# Designing a minibinder for a bacterial transmembrane protein

An arginine on a strand of the target, a bacterial transmembrane protein, meets the starting binder with both its backbone and its charged side chain. Beside it lies a largely helical surface rich in alanine and leucine.

Target sequence: MRWLTALLLLSSALLAPAIQAQSAEASLKAALLYRFVQYSEWSANVPERQHYCIGGDPEVFTALTAMLQQSEEQVTLLTDANEAATCTVLFLSLHLAKQADWGLLLQSPARLTVVEGAELFRKGAMFGLIAEPQRISFRVNLTLARQNGFHLSAQMLKLAKEIH

Starting binder, 80 residues: SDEEAKMTADATQAAIIILANGLDVNDPEVLDEIFKKLGLDLNPEEKKKIKRKISLVIQQFYVIFPDEEAREKFLDLFKN

Structure prediction before any mutation:
Amino acid sequence: MRWLTALLLLSSALLAPAIQAQSAEASLKAALLYRFVQYSEWSANVPERQHYCIGGDPEVFTALTAMLQQSEEQVTLLTDANEAATCTVLFLSLHLAKQADWGLLLQSPARLTVVEGAELFRKGAMFGLIAEPQRISFRVNLTLARQNGFHLSAQMLKLAKEIH
Amino acid sequence: SDEEAKMTADATQAAIIILANGLDVNDPEVLDEIFKKLGLDLNPEEKKKIKRKISLVIQQFYVIFPDEEAREKFLDLFKN
Repeated sequence: MRWLTALLLLSSALLAPAIQAQSAEASLKAALLYRFVQYSEWSANVPERQHYCIGGDPEVFTALTAMLQQSEEQVTLLTDANEAATCTVLFLSLHLAKQADWGLLLQSPARLTVVEGAELFRKGAMFGLIAEPQRISFRVNLTLARQNGFHLSAQMLKLAKEIH
Repeated sequence: SDEEAKMTADATQAAIIILANGLDVNDPEVLDEIFKKLGLDLNPEEKKKIKRKISLVIQQFYVIFPDEEAREKFLDLFKN
């Protein structure tokens, strides 16, 4: 009887970490997105105010909105690829970045672009977030960033899993 | 809810500060300095609630980043 009670408590503990890990993961992704912007410098057409646009991840949108609540910077959850005209920063979930109309948004040189997925960041994103079994890491397409007129800090580049 | 999402985001920012600077989450002076830094004006009940979330986020950080080198690389992004 006591071992059955211990088994039920162990099951509940396993489910609780998984649920909380999902929420914490979204907040950590939002924090990374914010730090990418802080460590990046537009060389031309410097925006007076950042407009963060999040596609396909309502939890990242919610976390970033809360982080920037006292800021004049704008955060939008995109529901349509056509809504992105004023975005200075774009984050796309893996599943949206695979879709042609959403993937085309990555090809604007004026945006700082972030995708989920190692393979998809080669399709025009400056940063790729990688959810590995043991961590969240990122890759940087430095060639693309420079072509699009961005200067990325050496401090951030040292922490990238891979630089292209 | 919007209130819970905000508290989770604030707790995550606090947890990152604690982890990046090797601080003690159980030290009330540490927490008060962090709340001041984050611009949080919290009553005692709210302080208890956010402390529980901060502790939980710290636990989940080690679940997400079990590798010490990966943790250090992540936290270094937030040390300046």

Every structure and outcome here comes from computation, and none has been measured. Each candidate carries substitutions in the binder and is compared with the working design, the best one so far.

## 1. Thr12Val

Thr12, in binder helix 1, rests against target Ser27. What does Thr12Val do?

It is predicted to destabilize the complex and is dropped. No reliable binding pose emerges. Valine matches threonine in shape but lacks its hydroxyl, suggesting that polarity matters here.

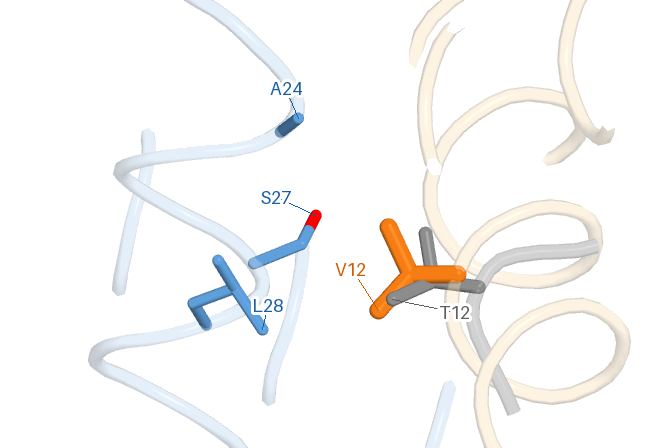
Thr12Val, with the old side chain gray, the new one orange, and target Ala24, Ser27 and Leu28 blue. The close-ups each come from a single predicted structure, whose polar contacts are dashed; some don't hold up in repeat predictions, and the text doesn't count them.

## 2. Thr8Ile and Phe65Met

Binder Thr8 in helix 1 grazes target Ser23 and Ser27, while loop residue Phe65 lies against target Arg135 and Ile136. How do Thr8Ile and Phe65Met fare?

Together they are predicted to stabilize the complex, and both are kept. Ile8 settles against target Ser23, and Met65 retains the old partners. Fuller packing at position 8 may explain the gain, though neither substitution is tested alone here.

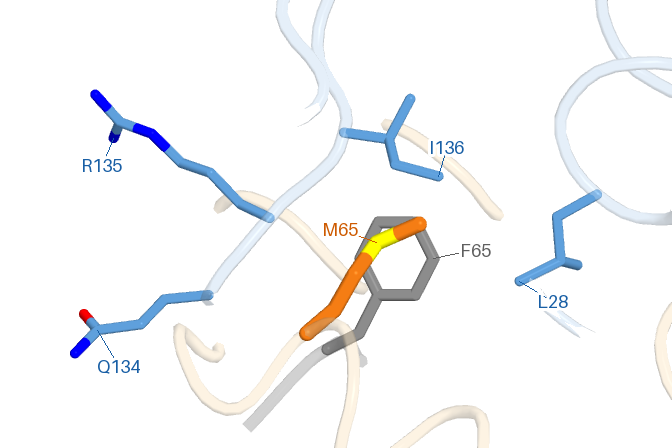
Phe65Met beside target Leu28, Gln134, Arg135 and Ile136.

## 3. Asp10His and Ile64Tyr

Binder Asp10 in helix 1 has no steady partner. Ile64 in helix 3 touches target Ala24, Glu25 and Ile136 and shares a backbone hydrogen bond with Arg135. What follows from Asp10His and Ile64Tyr?

The prediction is a stabilized complex, making this the working design. His10 packs against target Ala66 and hydrogen-bonds to its backbone, while Tyr64 only brushes target Pro133, Gln134 and Arg135. The new bond may outweigh the lost contacts, but the effects cannot be separated.

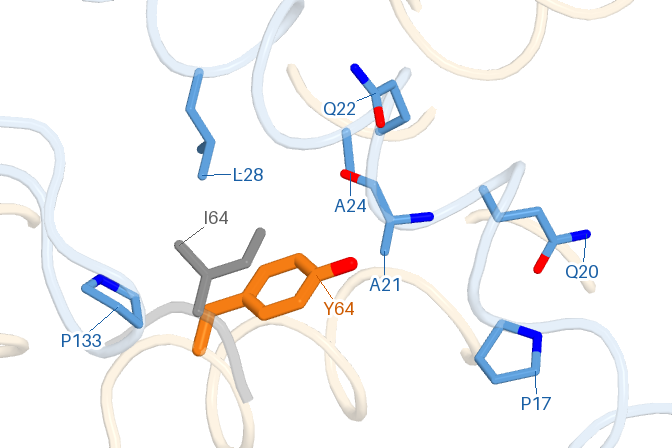
Ile64Tyr with target Gln20, Ala24, Leu28 and Pro133.

## 4. Ala70Ser and Phe74Leu

In binder helix 4, Ala70 touches target Arg135, and Phe74 covers target Leu28 and Leu32. What do Ala70Ser and Phe74Leu change?

The pair is predicted to destabilize the complex and is set aside. Leu74 still reaches both leucines, but Ser70 hardly meets the arginine, and binder Thr12 loses target Leu28. Looser packing is a plausible cause.

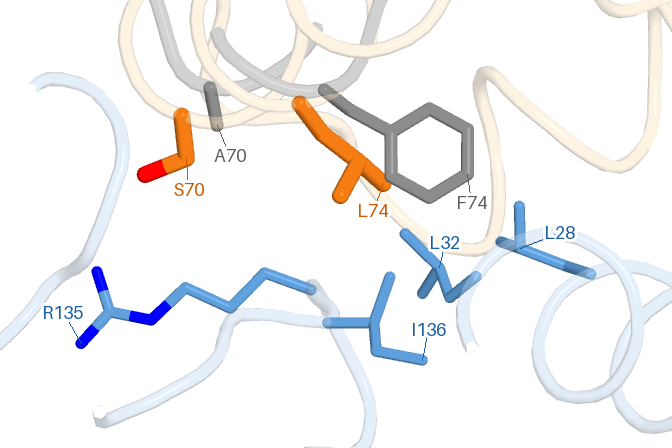
Phe74Leu and Ala70Ser near target Leu28, Leu32, Arg135 and Ile136.

## 5. Thr12Lys and Lys73Ala

Binder Thr12 now contacts target Ser27 and Leu28, and Lys73 in helix 4 leans on target Leu159. How do Thr12Lys and Lys73Ala compare?

Strong destabilization is predicted, so neither is kept. The binder finds no dependable pose. A long, charged lysine may not fit at position 12, and alanine may forfeit the packing at 73.

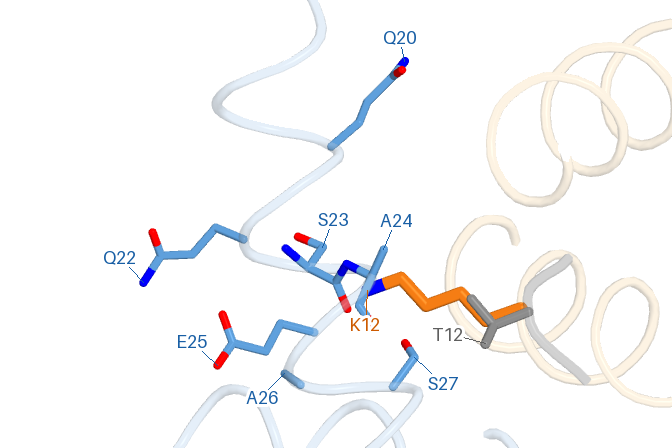
Thr12Lys laid onto the earlier design's pose, near target Ser23, Ala24 and Ser27.

## 6. Thr12Leu and Phe78Ile

Binder Thr12 sits on target Ser27 and Leu28, and Phe78 in helix 4 on target Ala31, Leu32 and Arg35. What comes of Thr12Leu with Phe78Ile?

This candidate is predicted to destabilize the complex greatly and is discarded. Its placement is uncertain. Both new side chains are hydrophobic, which hints that hydrophobicity alone is not enough at one or both positions.

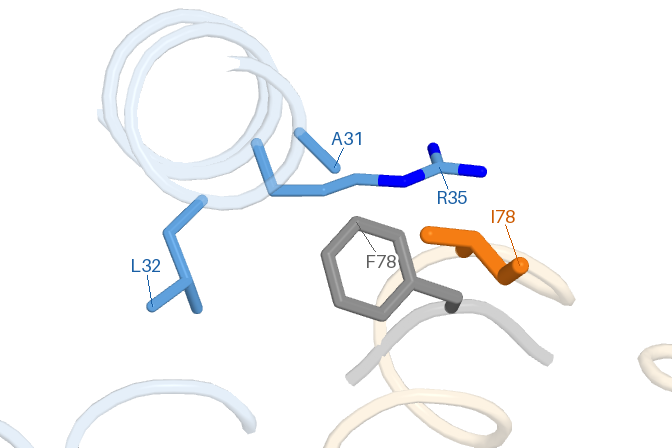
Phe78Ile with target Ala31, Leu32 and Arg35.

## 7. Leu23Ile and Val63Tyr

Binder loop residue Leu23 has no lasting target contact, and Val63 in helix 3 just skims target Gln134. What about Leu23Ile and Val63Tyr?

They are predicted to stabilize the complex and carry forward. Ile23 still has no steady partner, whereas Tyr63 reaches target Pro17. Aromatic rings pack well against proline, a possible explanation, although the tyrosine is not introduced alone.

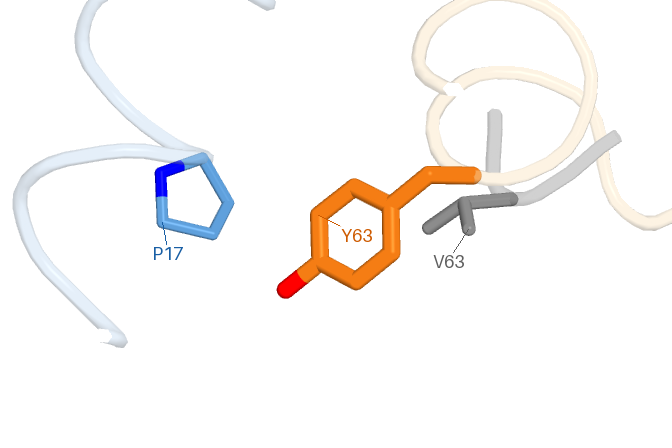
Val63Tyr beside target Pro17.

## 8. Ile16Val and Phe61Leu

Binder Ile16 in helix 1 and Phe61 in helix 3 both press on target Leu28. What happens with Ile16Val and Phe61Leu?

The modelled complex is destabilized, and the working design stands. Leu61 keeps its contact, but the shorter Val16 scarcely reaches, and binder Leu77 loses target Met156. Shrinking both side chains may leave target Leu28 poorly enclosed.

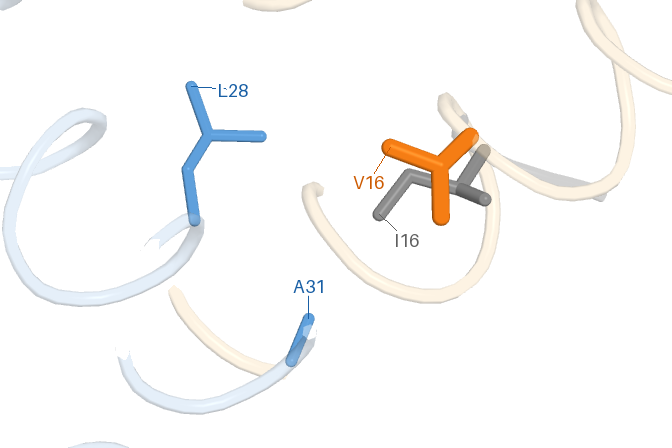
Ile16Val near target Leu28 and Ala31.

## 9. Gln60Glu

Gln60 in binder helix 3 lies against target Gln20. What does Gln60Glu do?

It is predicted to destabilize the complex sharply and is rejected. Glu60 adds packing and a hydrogen bond to the backbone of target Ala21, while binder His10 loses its packing on target Ala66. These contacts hardly explain so large a loss, but the negative charge may be costly near target Glu25.

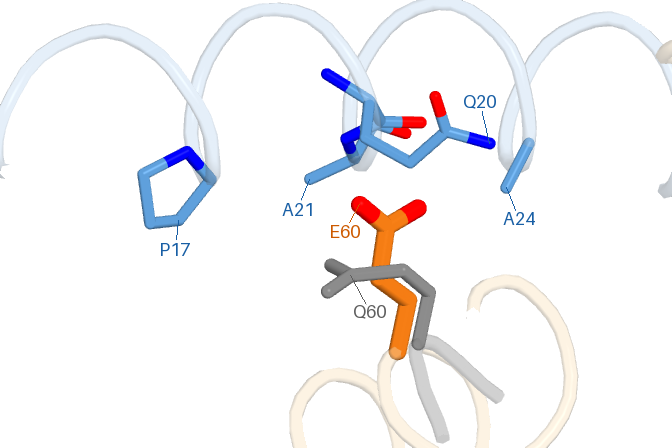
Gln60Glu with target Pro17, Gln20, Ala21 and Ala24.

## 10. Phe78Ser and Lys79Phe

Binder Phe78 contacts target Ala31, Leu32 and Arg35, and Lys79 in the following loop grazes target Arg35, Tyr39 and Gln155. How do Phe78Ser and Lys79Phe fare?

A large predicted destabilization rules them out. No convincing pose remains. Serine probably leaves the hydrophobic patch uncovered, and a ring one position along does not appear to compensate.

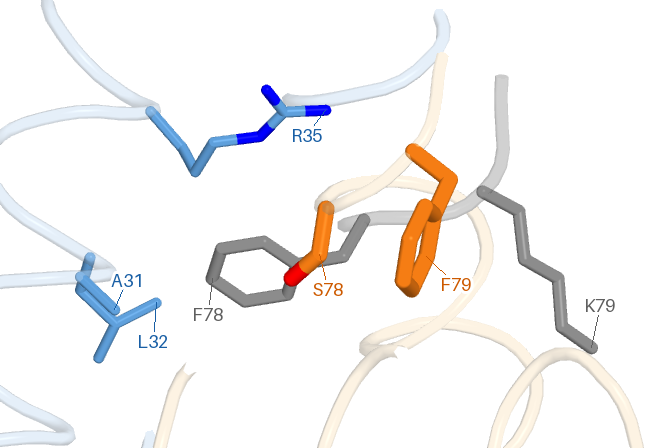
Phe78Ser and Lys79Phe near target Ala31, Leu32 and Arg35.

## 11. Phe61Ile

Binder Phe61 rests on target Leu28. What is the effect of Phe61Ile?

This substitution is predicted to stabilize the complex greatly and joins the working design. Ile61 keeps the leucine contact, binder Gln60 gains target Ala24, and binder Tyr64 forms a backbone hydrogen bond with target Arg135, although binder Asp67 loses its salt bridge to that arginine. The compact side chain may let helix 3 seat more closely. Leucine in candidate 8 comes with Ile16Val, so it offers no clean comparison.

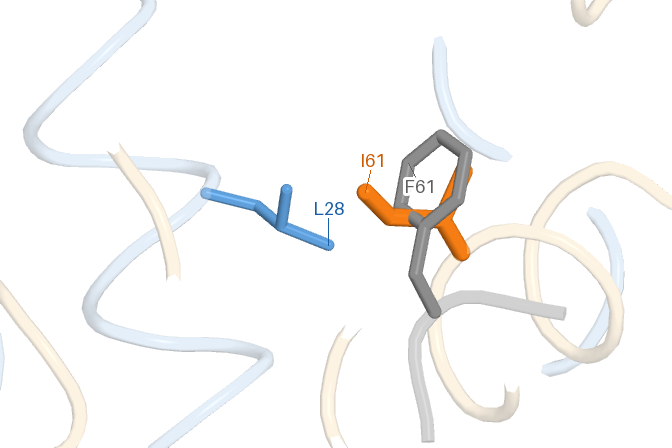
Phe61Ile beside target Leu28.

## 12. His10Leu and Phe78Leu

Binder His10 touches and hydrogen-bonds to target Ala66, while Phe78 covers target Ala31, Leu32 and Arg35. What results from His10Leu and Phe78Leu?

The complex is predicted to be severely destabilized, and both are dropped. The binder cannot be placed reliably. Leucine offers neither a hydrogen-bonding side chain nor a flat ring, and either loss could be responsible.

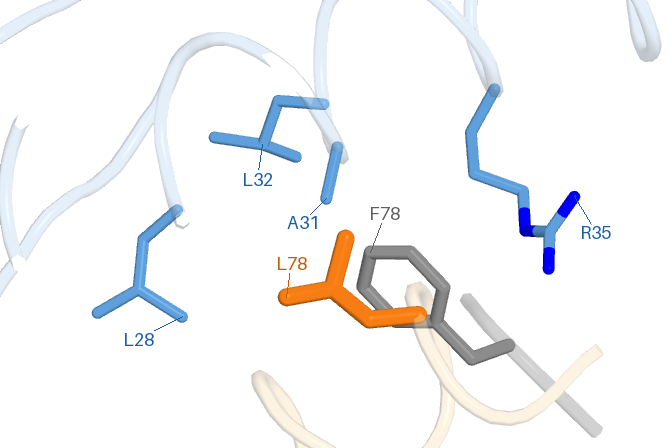
Phe78Leu with target Leu28, Ala31, Leu32 and Arg35.

## 13. Met65Phe

Binder loop residue Met65 touches target Ile136. What does the reversion Met65Phe bring?

It is predicted to stabilize the complex and is retained. Phe65 keeps the same partner, perhaps bracing the loop with its rigid ring. Binder Thr12 gains target Met67, Tyr64 packs against target Arg135, and the Leu38 backbone hydrogen-bonds to target Gln70, though binder Leu77 loses some packing.

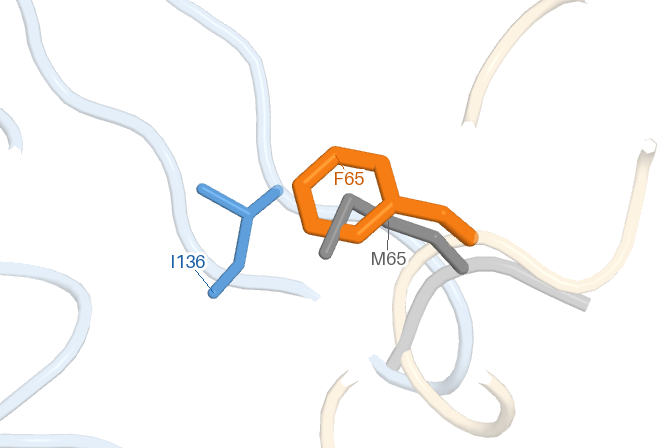
Met65Phe beside target Ile136.

## 14. Gln60Val

Binder Gln60 now meets target Ala21 and Ala24. How does Gln60Val compare?

Predicted stability is essentially unchanged, so glutamine stays. Val60 touches both alanines, suggesting that the amide is dispensable and that glutamate's trouble lies in its charge.

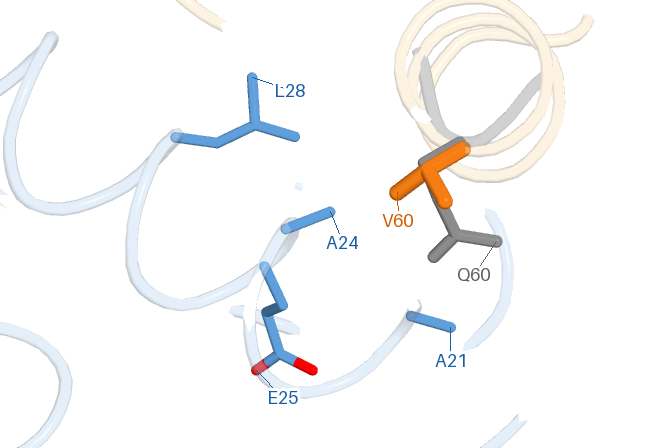
Gln60Val near target Ala21, Ala24, Glu25 and Leu28.

## 15. Tyr64Phe

Binder Tyr64 hydrogen-bonds to target Glu25 and nestles among Glu25, Leu28, Gln134, Arg135 and Ile136. What does Tyr64Phe do?

The computed complex is about as stable as before, and tyrosine remains. Phe64 keeps the packing, loses the side-chain bond and gains a backbone hydrogen bond with target Ile136. The ring seems to matter more than its hydroxyl.

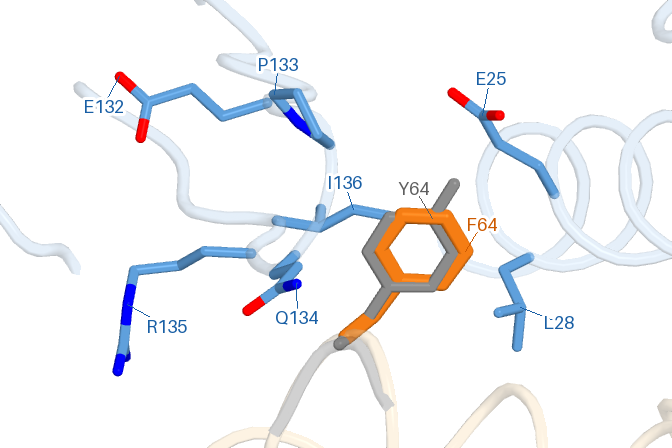
Tyr64Phe with target Glu25, Leu28, Gln134, Arg135 and Ile136.

## 16. Thr12Val and Tyr63Lys

Binder Thr12 touches target Ser27, Leu28 and Met67, and Tyr63 now lies on target Pro133 and Gln134. What follows from Thr12Val and Tyr63Lys?

They are predicted to destabilize the complex strongly and are discarded. Val12 loses the methionine, Lys63 finds no steady partner, and hydrogen bonds to target Gln20 and Gln70 vanish. Both substitutions may contribute, and valine alone is already unfavorable in candidate 1.

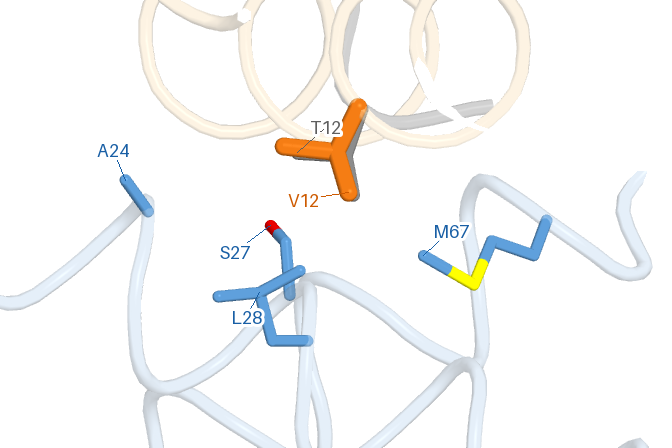
Thr12Val near target Ala24, Ser27, Leu28 and Met67.

## 17. Glu4Lys

Glu4 in binder helix 1 lightly brushes target Gln20. What does the charge reversal Glu4Lys do?

It leaves predicted stability about level and is not adopted. Lys4 packs against the glutamine, and binder Tyr63 hydrogen-bonds to the backbone of target Gln134. Charge probably matters little at this edge of the interface.

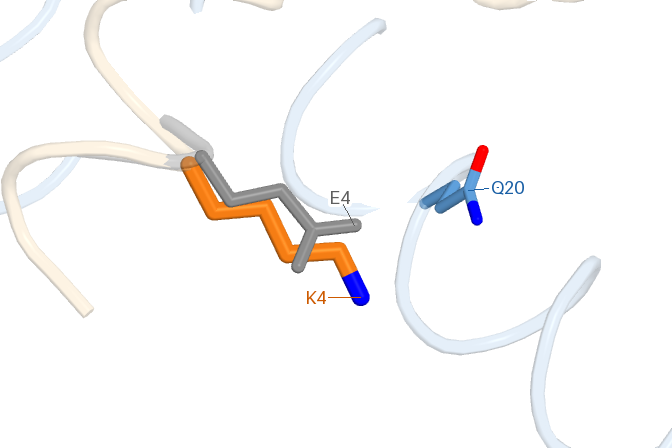
Glu4Lys beside target Gln20.

## What this target wants from a binder

Candidate 13 is the overall best, predicted to form a far more stable complex than the start. It carries Thr8Ile, Asp10His, Leu23Ile, Phe61Ile, Val63Tyr and Ile64Tyr.

Final sequence: SDEEAKMIAHATQAAIIILANGIDVNDPEVLDEIFKKLGLDLNPEEKKKIKRKISLVIQQIYYYFPDEEAREKFLDLFKN

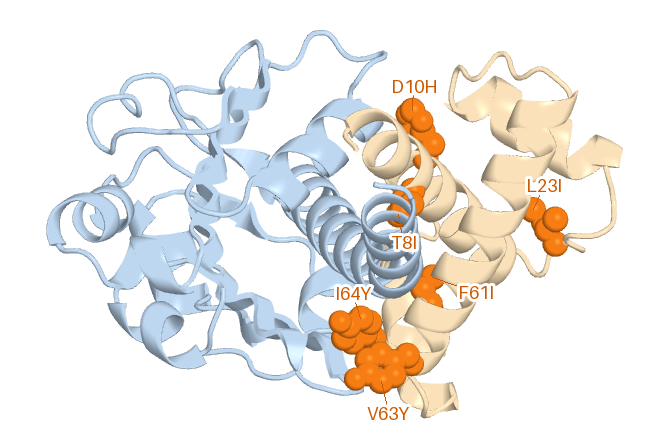
The final complex, target pale blue and binder pale orange, with side chains that differ from the start as orange spheres.

The predictions favor closely fitted hydrophobic packing around target Leu28 and Leu32. On the binder, that means compact Ile61, the clearest single gain, with Ile16, Phe74 and Phe78 preserved and small, polar Thr12 alongside. Aromatic rings at binder positions 63 to 65 suit the target stretch from Pro133 to Ile136, with either tyrosine or phenylalanine at 64. Binder Ile8, His10 and Leu77 add packing or hydrogen bonds, though their separate contributions are untested.

The predictions disfavor glutamate at binder position 60, where neutral glutamine and valine both serve. They also argue against replacing Thr12 or Phe78: every candidate that does so is predicted to destabilize the complex, although Phe78 is only ever changed together with another residue.